# Changing a nanobody against a Ferroplasma arsenite-dependent repressor

The target is an arsenite-dependent repressor from Ferroplasma: MEKIRDVNIYKMLSDEIRLHIMKLLSEKDMPVSDIVNALNIEQPLISHKLKELRENGMTISRKSGKNIIYSISDTLLEDVLRVTENAGNKLDLACNCVECDNNDK

The starting binder is a nanobody: QVQLVESGGGLVQAGGSLRLSCAASGFTGPVVSMAWYRQAPGKEREWVAAIWLLIGLLRYADSVKGRFTISRDNAKNTVYLQMNSLKPEDTAVYYCNVVELRKDEGPRNYWGQGTQVTVSA

Predicted complex (target, then binder):
């Protein structure tokens, strides 16, 4: 049985590193070096996550001189990211995970 | 001008605790990551903990999980590192790192001057 396309979108976005990369790219197209500079993770792992995203149609890339520039493949995916962020914020109004780990006394 | 000022380092006996602070200011774009790194003498700088603000996730290096807690002040761009159950191998200069996302330039990394943490046996 072939996978349905929306299941694949959810599977891709459920990974914390892939989700972070997608949110960075929703702000600005960027080369892998910029993605690495924005994350606290080794470049081979980021490259692996980017390969997974591209193979599943979540990102596209273009050559610009010597650089390869990554972008979100479709603006509808930006809407998915926005809506799920809004839903998450609404569900999480009474809890702040940053505060749960912080210096509250 | 972006400024990062670390404080809270010092000398402590093994098993003790310290709380590091990093006051960050001067950003013109959104801050997307706040992190702590450390560098022991003769070693490369290594990542310790991070807040990924775009997804609201706290991350820790395996060597500090369960002992260190990263947090921030929501009203200010101040990040903290609570370090408990300190070990001599935690001895290092601790650096604050902040990533600003500039729409016109992409991500910019900023580093503090470092604060020394020394853990005696």
């Amino acid at each position: 049985m072939e996978k349905i396309r929306d299941v694949n979108i959810y599977k891709m976005l459920s990974d914390e590193i892939r989700l972070h990369i997608m949110k960075l790219l929703s702000e600005k197209d960027m080369p892998v070096s910029d993605i690495v500079n924005a994350l606290n993770i080794e470049q081979p792992l980021i490259s692996h996550k980017l390969k997974e995203l591209r193979e599943n149609g979540m990102t596209i890339s273009r050559k610009s001189g010597k650089n390869i520039i990554y972008s979100i493949s479709d603006t509808l995916l930006e809407d998915v990211l926005r809506v799920t962020e809004n839903a998450g914020n609404k569900l999480d109004l009474a809890c702040n995970c940053v505060e749960c780990d912080n210096n509250d006394k | 001008q972006v400024q990062l000022v670390e404080s809270g380092g010092g000398l402590v006996q093994a098993g003790g605790s310290l709380r590091l602070s990093c006051a960050a200011s001067g950003f013109t774009g959104p801050v997307v990551s706040m992190a702590w790194y450390r560098q022991a003498p003769g070693k490369e700088r290594e990542w310790v903990a991070a807040i990924w603000l775009l997804i609201g996730l706290l991350r820790y290096a395996d060597s500090v999980k369960g002992r260190f807690t990263i947090s921030r002040d929501n009203a200010k761009n101040t990040v903290y590192l609570q370090m408990n159950s300190l070990k001599p191998e935690d001895t290092a200069v601790y650096y604050c790192n902040v990533v600003e996302l500039r729409k016109d330039e992409g991500p910019r990394n900023y580093w503090g001057q470092g604060t020394q943490v020394t853990v005696s046996a």

Numbering runs sequentially along each chain, with no antibody scheme. All structures and binding outcomes here are computed, not measured.

The binder's CDR2 lies against a target helix carrying E16, L19, H20, K23 and L24. CDR3 reaches the target's E27, loop residues K28 and M30, and a helical stretch with D34, N37 and A38. The target's N40 meets CDR1 and the framework. Each step changes the baseline, the best design so far.

## V32A/S33R

In CDR1, V32 grazes the target's H20 and L24, and S33 hydrogen-bonds to its N40. Which way does V32A/S33R shift affinity?

Sharply downward, by prediction, with no reliable binding position. Arginine may be too bulky beside N40, though V32A could contribute.

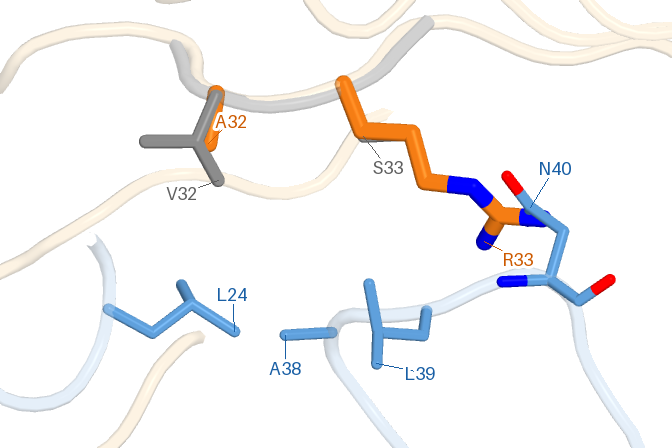
V32A/S33R overlaid on the baseline pose near target L24, A38, L39 and N40, with old side chains gray, new ones orange and target residues blue. Throughout, dashed lines are the polar contacts of just the one model drawn; only those that persist from model to model count as bonds in the text.

## L54Y/N97L/E105G/G106S

CDR2's L54 rests against the target's H20, K23 and L24, its backbone hydrogen-bonded to K23. In CDR3, N97 brushes target N40, E105 brushes K28 and D34, and G106 brushes K28. Do these changes impair binding?

Yes, severely in the prediction, and the placement becomes uncertain. Tyrosine may crowd the helix, but the CDR3 changes could also be responsible.

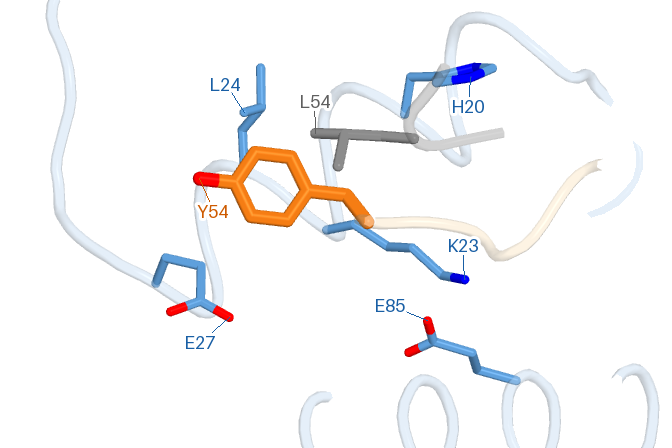
L54Y near target H20, K23, L24 and E27.

## L54Y/R59Q/K103Y/P107W

Besides L54 on the helix, this set replaces R59, which touches target I41; K103, whose backbone bonds to target K28; and P107, which covers target M30, D34 and A38. Is it worth making?

Probably not: predicted binding falls steeply, leaving no dependable pose. Three large rings may be more than these surfaces can accommodate.

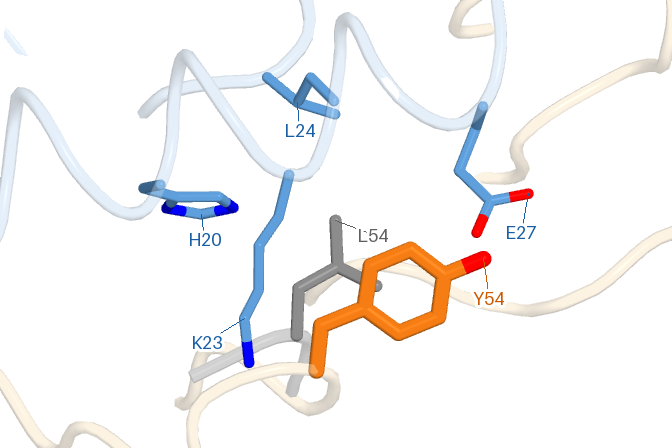
L54Y overlaid on the baseline pose beside target H20, K23 and L24.

## L54E

Here only L54 changes, between the target's H20, K23 and L24. Where does glutamate take affinity?

Far down, the model says, and it cannot place the binder confidently. Although K23 is positive, the spot probably needs nonpolar contact, and partly burying a charge is costly.

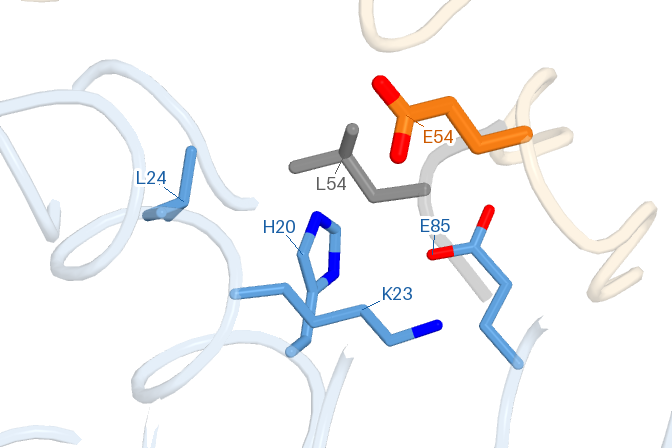
L54E overlaid on the baseline pose near target H20, K23 and L24.

## L54F/I55V/G106D/N109M

Next to L54, I55 nestles among the target's E16, L19, H20 and K23. G106 skims target K28, and CDR3's N109 hydrogen-bonds to the backbone of target N37. Does this combination hurt binding?

Yes, a large loss is predicted, with no settled pose. Reshaping both helix contacts may spoil the fit, and methionine cannot make asparagine's hydrogen bond.

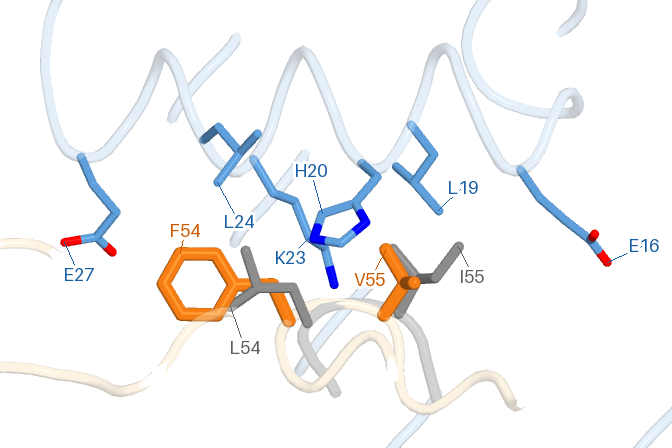
L54F/I55V against target E16, L19, H20, K23 and L24.

## L58I/N109A

CDR2's L58 touches D101 near the target's C-terminus, while N109 bonds to the target's N37 backbone. Is this pair worthwhile?

Probably not; binding is predicted to fall, and the pose is uncertain. Losing the bond to N37 is a plausible cause, though L58I is not tested separately.

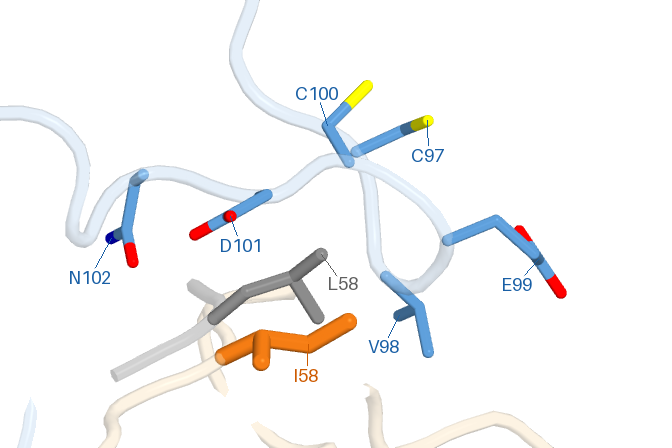
L58I near target C100, D101 and N102.

## L54Q/L101K

L54 sits on the target helix, and CDR3's L101 leans against target E27. In which direction does L54Q/L101K move affinity?

Strongly downward in the model, with no trustworthy placement. Lysine might seem a match for E27, but both changes make nonpolar contacts polar, which may cost more than a charge pair returns.

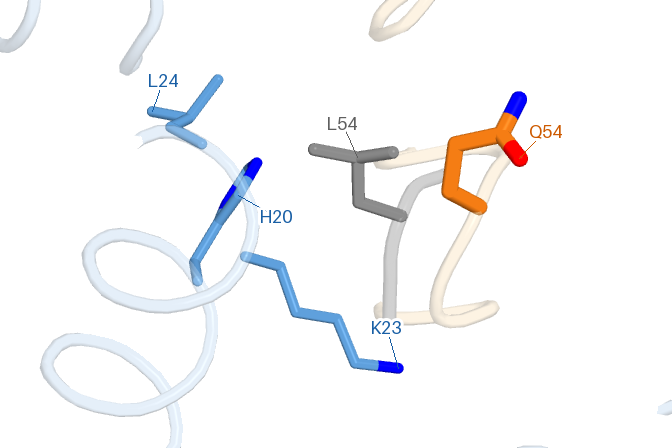
L54Q overlaid on the baseline pose beside target H20, K23 and L24.

## K103R

The binder's K103 hydrogen-bonds to target K28 through its backbone. Does arginine weaken binding?

No, predicted binding stays about the same, and the baseline stands. R103 only grazes K28, suggesting that this particular bond is dispensable.

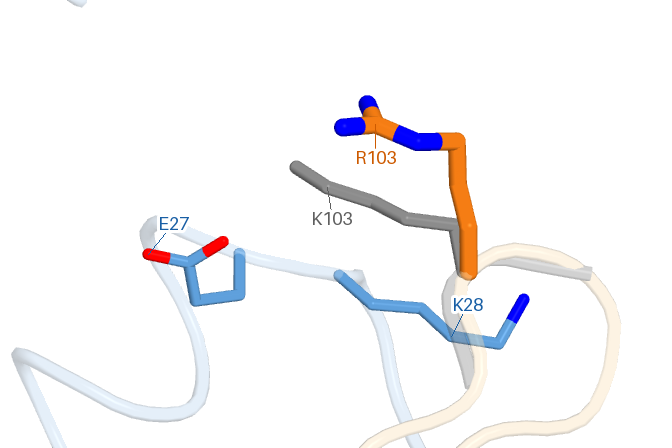
K103R near target E27 and K28.

## P30K/L54M

CDR1's P30 has no lasting target contact, while L54 meets the target's H20, K23 and L24. Are these changes worth making?

Probably, yes. A gain in binding is predicted, and this becomes the baseline.

K30 forms a salt bridge with target E27. M54 keeps leucine's contacts, including the backbone bond to K23, and also reaches E27. Nonpolar and flexible, methionine may fit where rings and polar side chains seem not to. Either change, or both, could explain the gain.

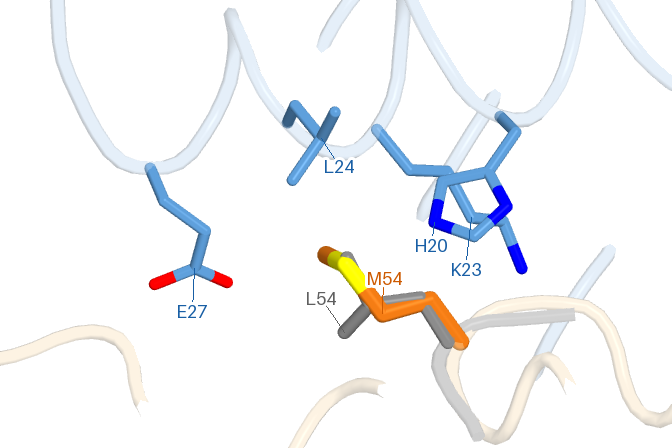
L54M among target H20, K23, L24 and E27.

## S33T/L101Y/E105D/N109G

S33 bonds to target N40, L101 now touches target E27 and M30, E105 skims K28, and N109 bonds to N37. What happens to affinity?

It likely drops a long way, and no clear pose emerges. Tyrosine may overfill L101's space, while glycine removes the side chain reaching N37.

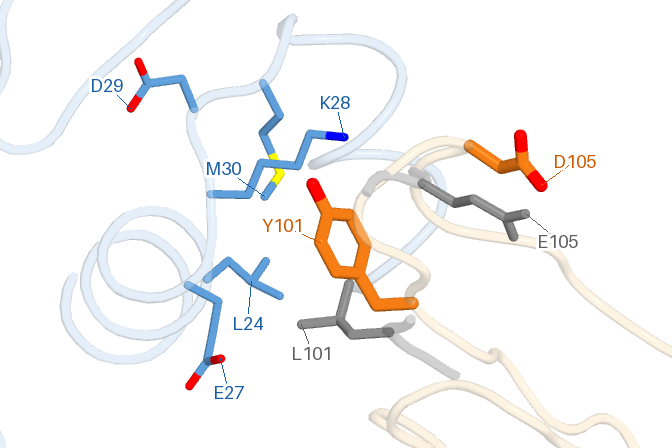
L101Y/E105D near target E27, K28 and M30.

## I55Q/R59K

I55 lies among the target's E16, L19, H20 and K23, and R59 touches its I41. Does this pair damage binding?

Yes, heavily, according to the prediction, which leaves the placement unresolved. R59K preserves charge, so the likelier cause is putting polar glutamine into a hydrophobic contact.

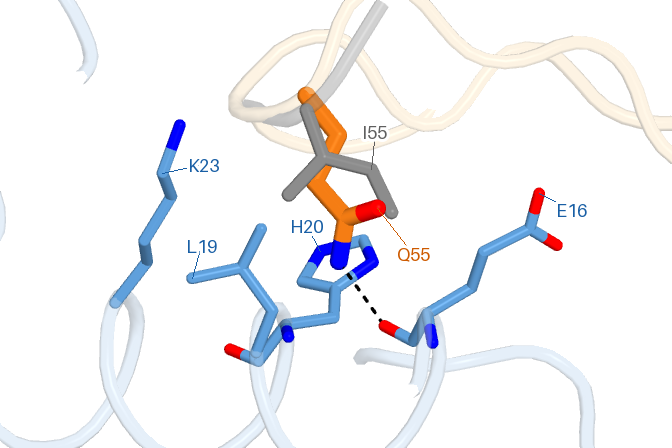
I55Q beside target E16, L19, H20 and K23.

## M54L/I55D/N97T/L101T

M54 and I55 cover the target helix from E16 to E27, N97 brushes target N40, and L101 meets target E27 and M30. Is the set worth adopting?

Probably not: much weaker binding is expected, without a reliable pose. Leucine is the starting residue at 54, so suspicion falls more on aspartate near the target's acidic E16, or on shortening L101.

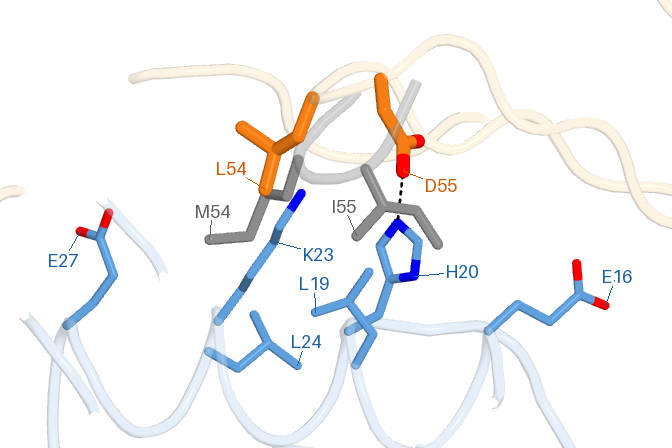
M54L/I55D along target E16, L19, H20, K23, L24 and E27.

## L101P

The binder's L101 rests against the target's E27 and M30. Which way does proline push affinity?

Steeply downward in the prediction, and the binding position becomes unclear. Proline has less reach and restricts the backbone, so it may both lose contact and distort CDR3.

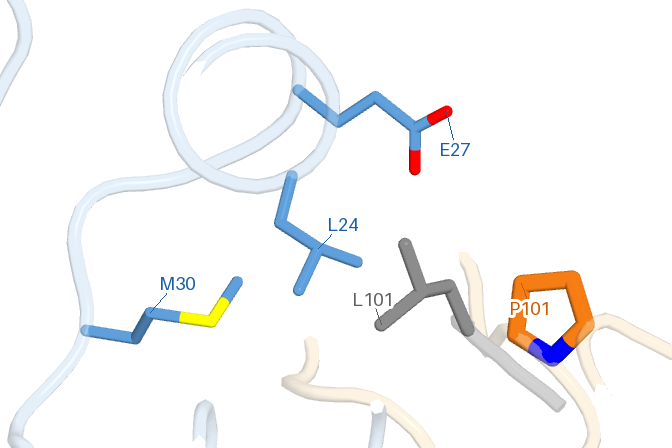
L101P near target L24, E27 and M30.

## I55L/D104Y/P107Y/N109L

I55 contacts the target helix, D104 skims target K28, P107 lies over target D34 and A38, and N109 bonds to N37. Does this set impair binding?

Yes, the computed loss is large, with no convincing pose. Tyrosine may not fit in proline's place, and leucine cannot replace N109's hydrogen bond, but no change is isolated.

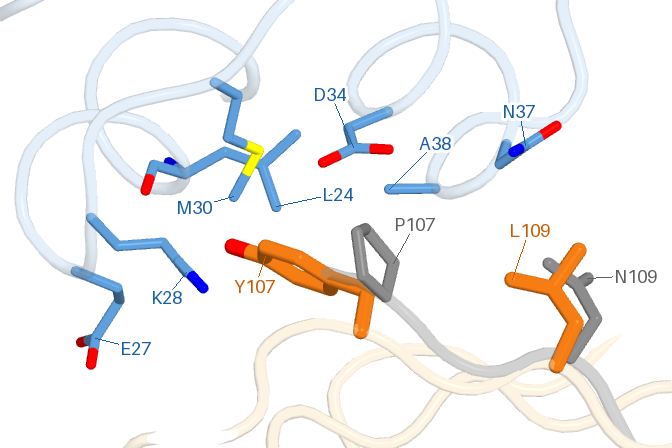
P107Y/N109L overlaid on the baseline pose near target M30, D34, N37 and A38.

## N109H

N109 hydrogen-bonds to the backbone of the target's N37. Is histidine worth a try?

Probably, yes: predicted binding improves, and H109 joins the baseline.

Histidine keeps the backbone bond and adds hydrogen bonding to N37, while the backbone of binder R102 now bonds to target K28. Binder S33 and W52 lose their bonds to target N40, and V99 leaves target A38. A better hold by CDR3 seems to outweigh those losses.

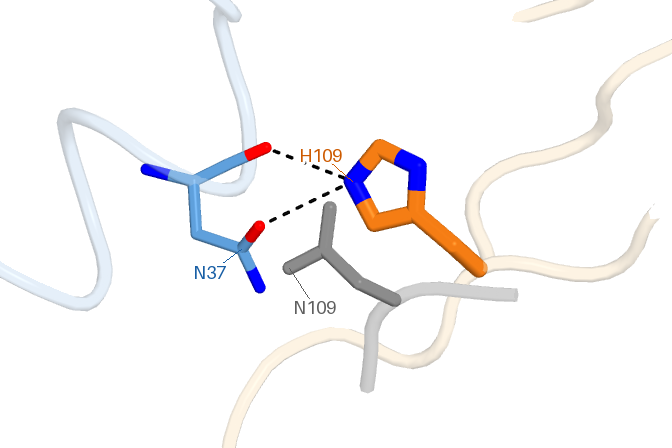
N109H beside target N37.

## L57R/L101G/K103Y/P107V

CDR2's L57 touches target E16, and L101 touches target E27, K28 and M30. K103's backbone bonds to K28, while P107 covers target D34 and A38 and bonds to N37 through its backbone. Where does affinity go?

Far lower, by prediction, with the placement in doubt. Stripping L101's side chain and replacing rigid P107 may loosen CDR3.

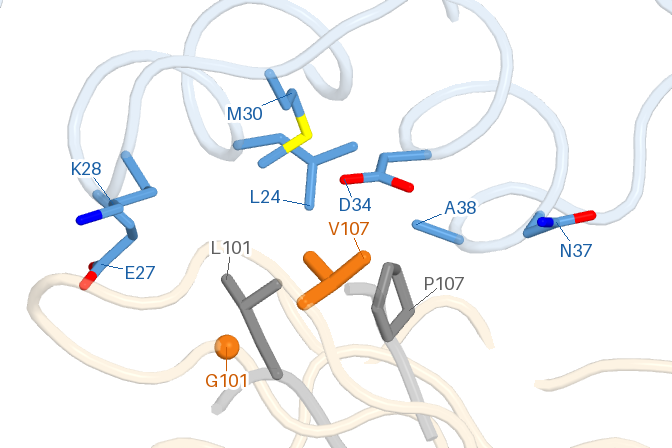
L101G/P107V near target E27, K28, M30, D34, N37 and A38.

## H109T

H109 hydrogen-bonds with target N37, including its backbone. Does threonine impair binding?

Yes, binding is predicted to weaken. T109 only brushes N37, probably being too short to bond there. The binder's L101 loses target M30, and its R102 and E105 lose backbone bonds to K28. Added contacts from binder Y37 to target N40 and from V99 to target A38 apparently do not compensate.

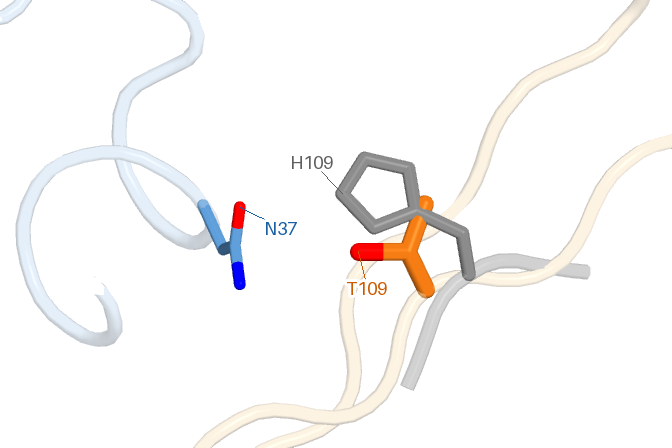
H109T beside target N37.

## L58M

The binder's L58 now only grazes the target's D101. Is methionine worth it?

Not for binding; little change is expected, so the baseline stays. M58 makes no lasting contact, consistent with a peripheral position.

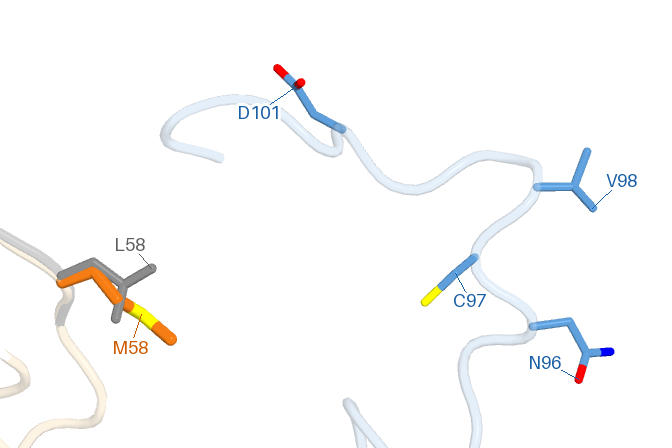
L58M near target N96, C97, V98 and D101.

## S33N/G56R/L57A/E105A

S33 and CDR2's G56 have no consistent target contact in this baseline. L57 touches target E16, and E105's backbone bonds to target K28. Which way does affinity move?

Upward, the model predicts, making this the new baseline.

The pose shifts, and R56 forms a hydrogen bond with target N89 and a salt bridge with D92. N33 grazes target A38 and L39, A57 only brushes E16, and A105 keeps the backbone bond to K28. Arginine's long, charged reach is a plausible source of the gain, though it is not tested alone.

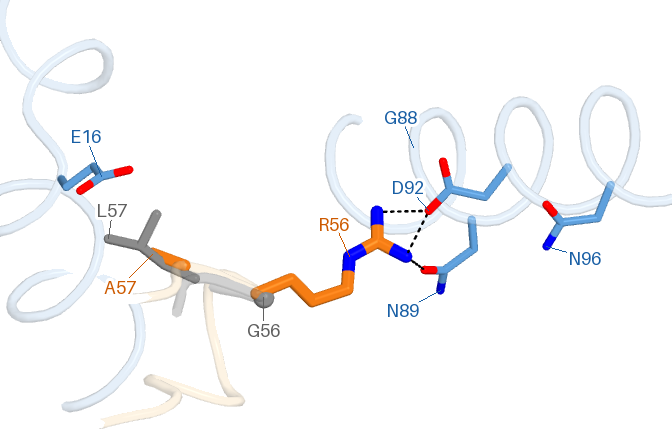
G56R/L57A near target E16, G88, N89 and D92.

## The resulting design

The best design carries P30K/S33N/L54M/G56R/L57A/E105A/N109H. It is predicted to bind far better than the start, with moderate confidence in the interface.

Its sequence is: QVQLVESGGGLVQAGGSLRLSCAASGFTGKVVNMAWYRQAPGKEREWVAAIWLMIRALRYADSVKGRFTISRDNAKNTVYLQMNSLKPEDTAVYYCNVVELRKDAGPRHYWGQGTQVTVSA

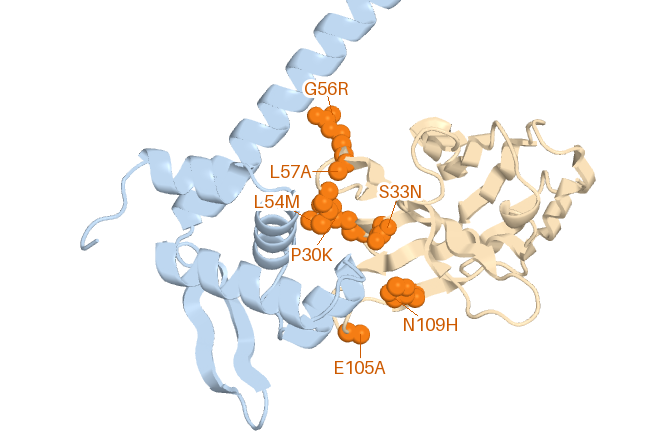
The final complex, with the target pale blue, the binder pale orange and side chains that differ from the start as orange spheres.

## What this target wants

The predictions favor hydrophobic CDR2 residues along the target helix: W52 against I17, H20 and nearby I41, methionine at 54, and isoleucine at 55. Around them, positive binder side chains meet target acids, K30 with E27 and R56 with D92, although both arrive alongside other changes. Framework Y37 hydrogen-bonds to target N40.

In CDR3, the predictions favor leucine at 101 against target E27 and M30, proline at 107 over D34 and A38, and a loop whose backbone can bond to K28. Position 109 appears to need a hydrogen-bonding side chain that reaches N37, with histidine the best tried.

The clearest changes to avoid, each predicted to hurt on its own, are L54E, L101P and H109T. Rings at 54 or 107 and polar residues at 55 also look unfavorable, though only from combined changes. K103R and L58M offer no predicted benefit.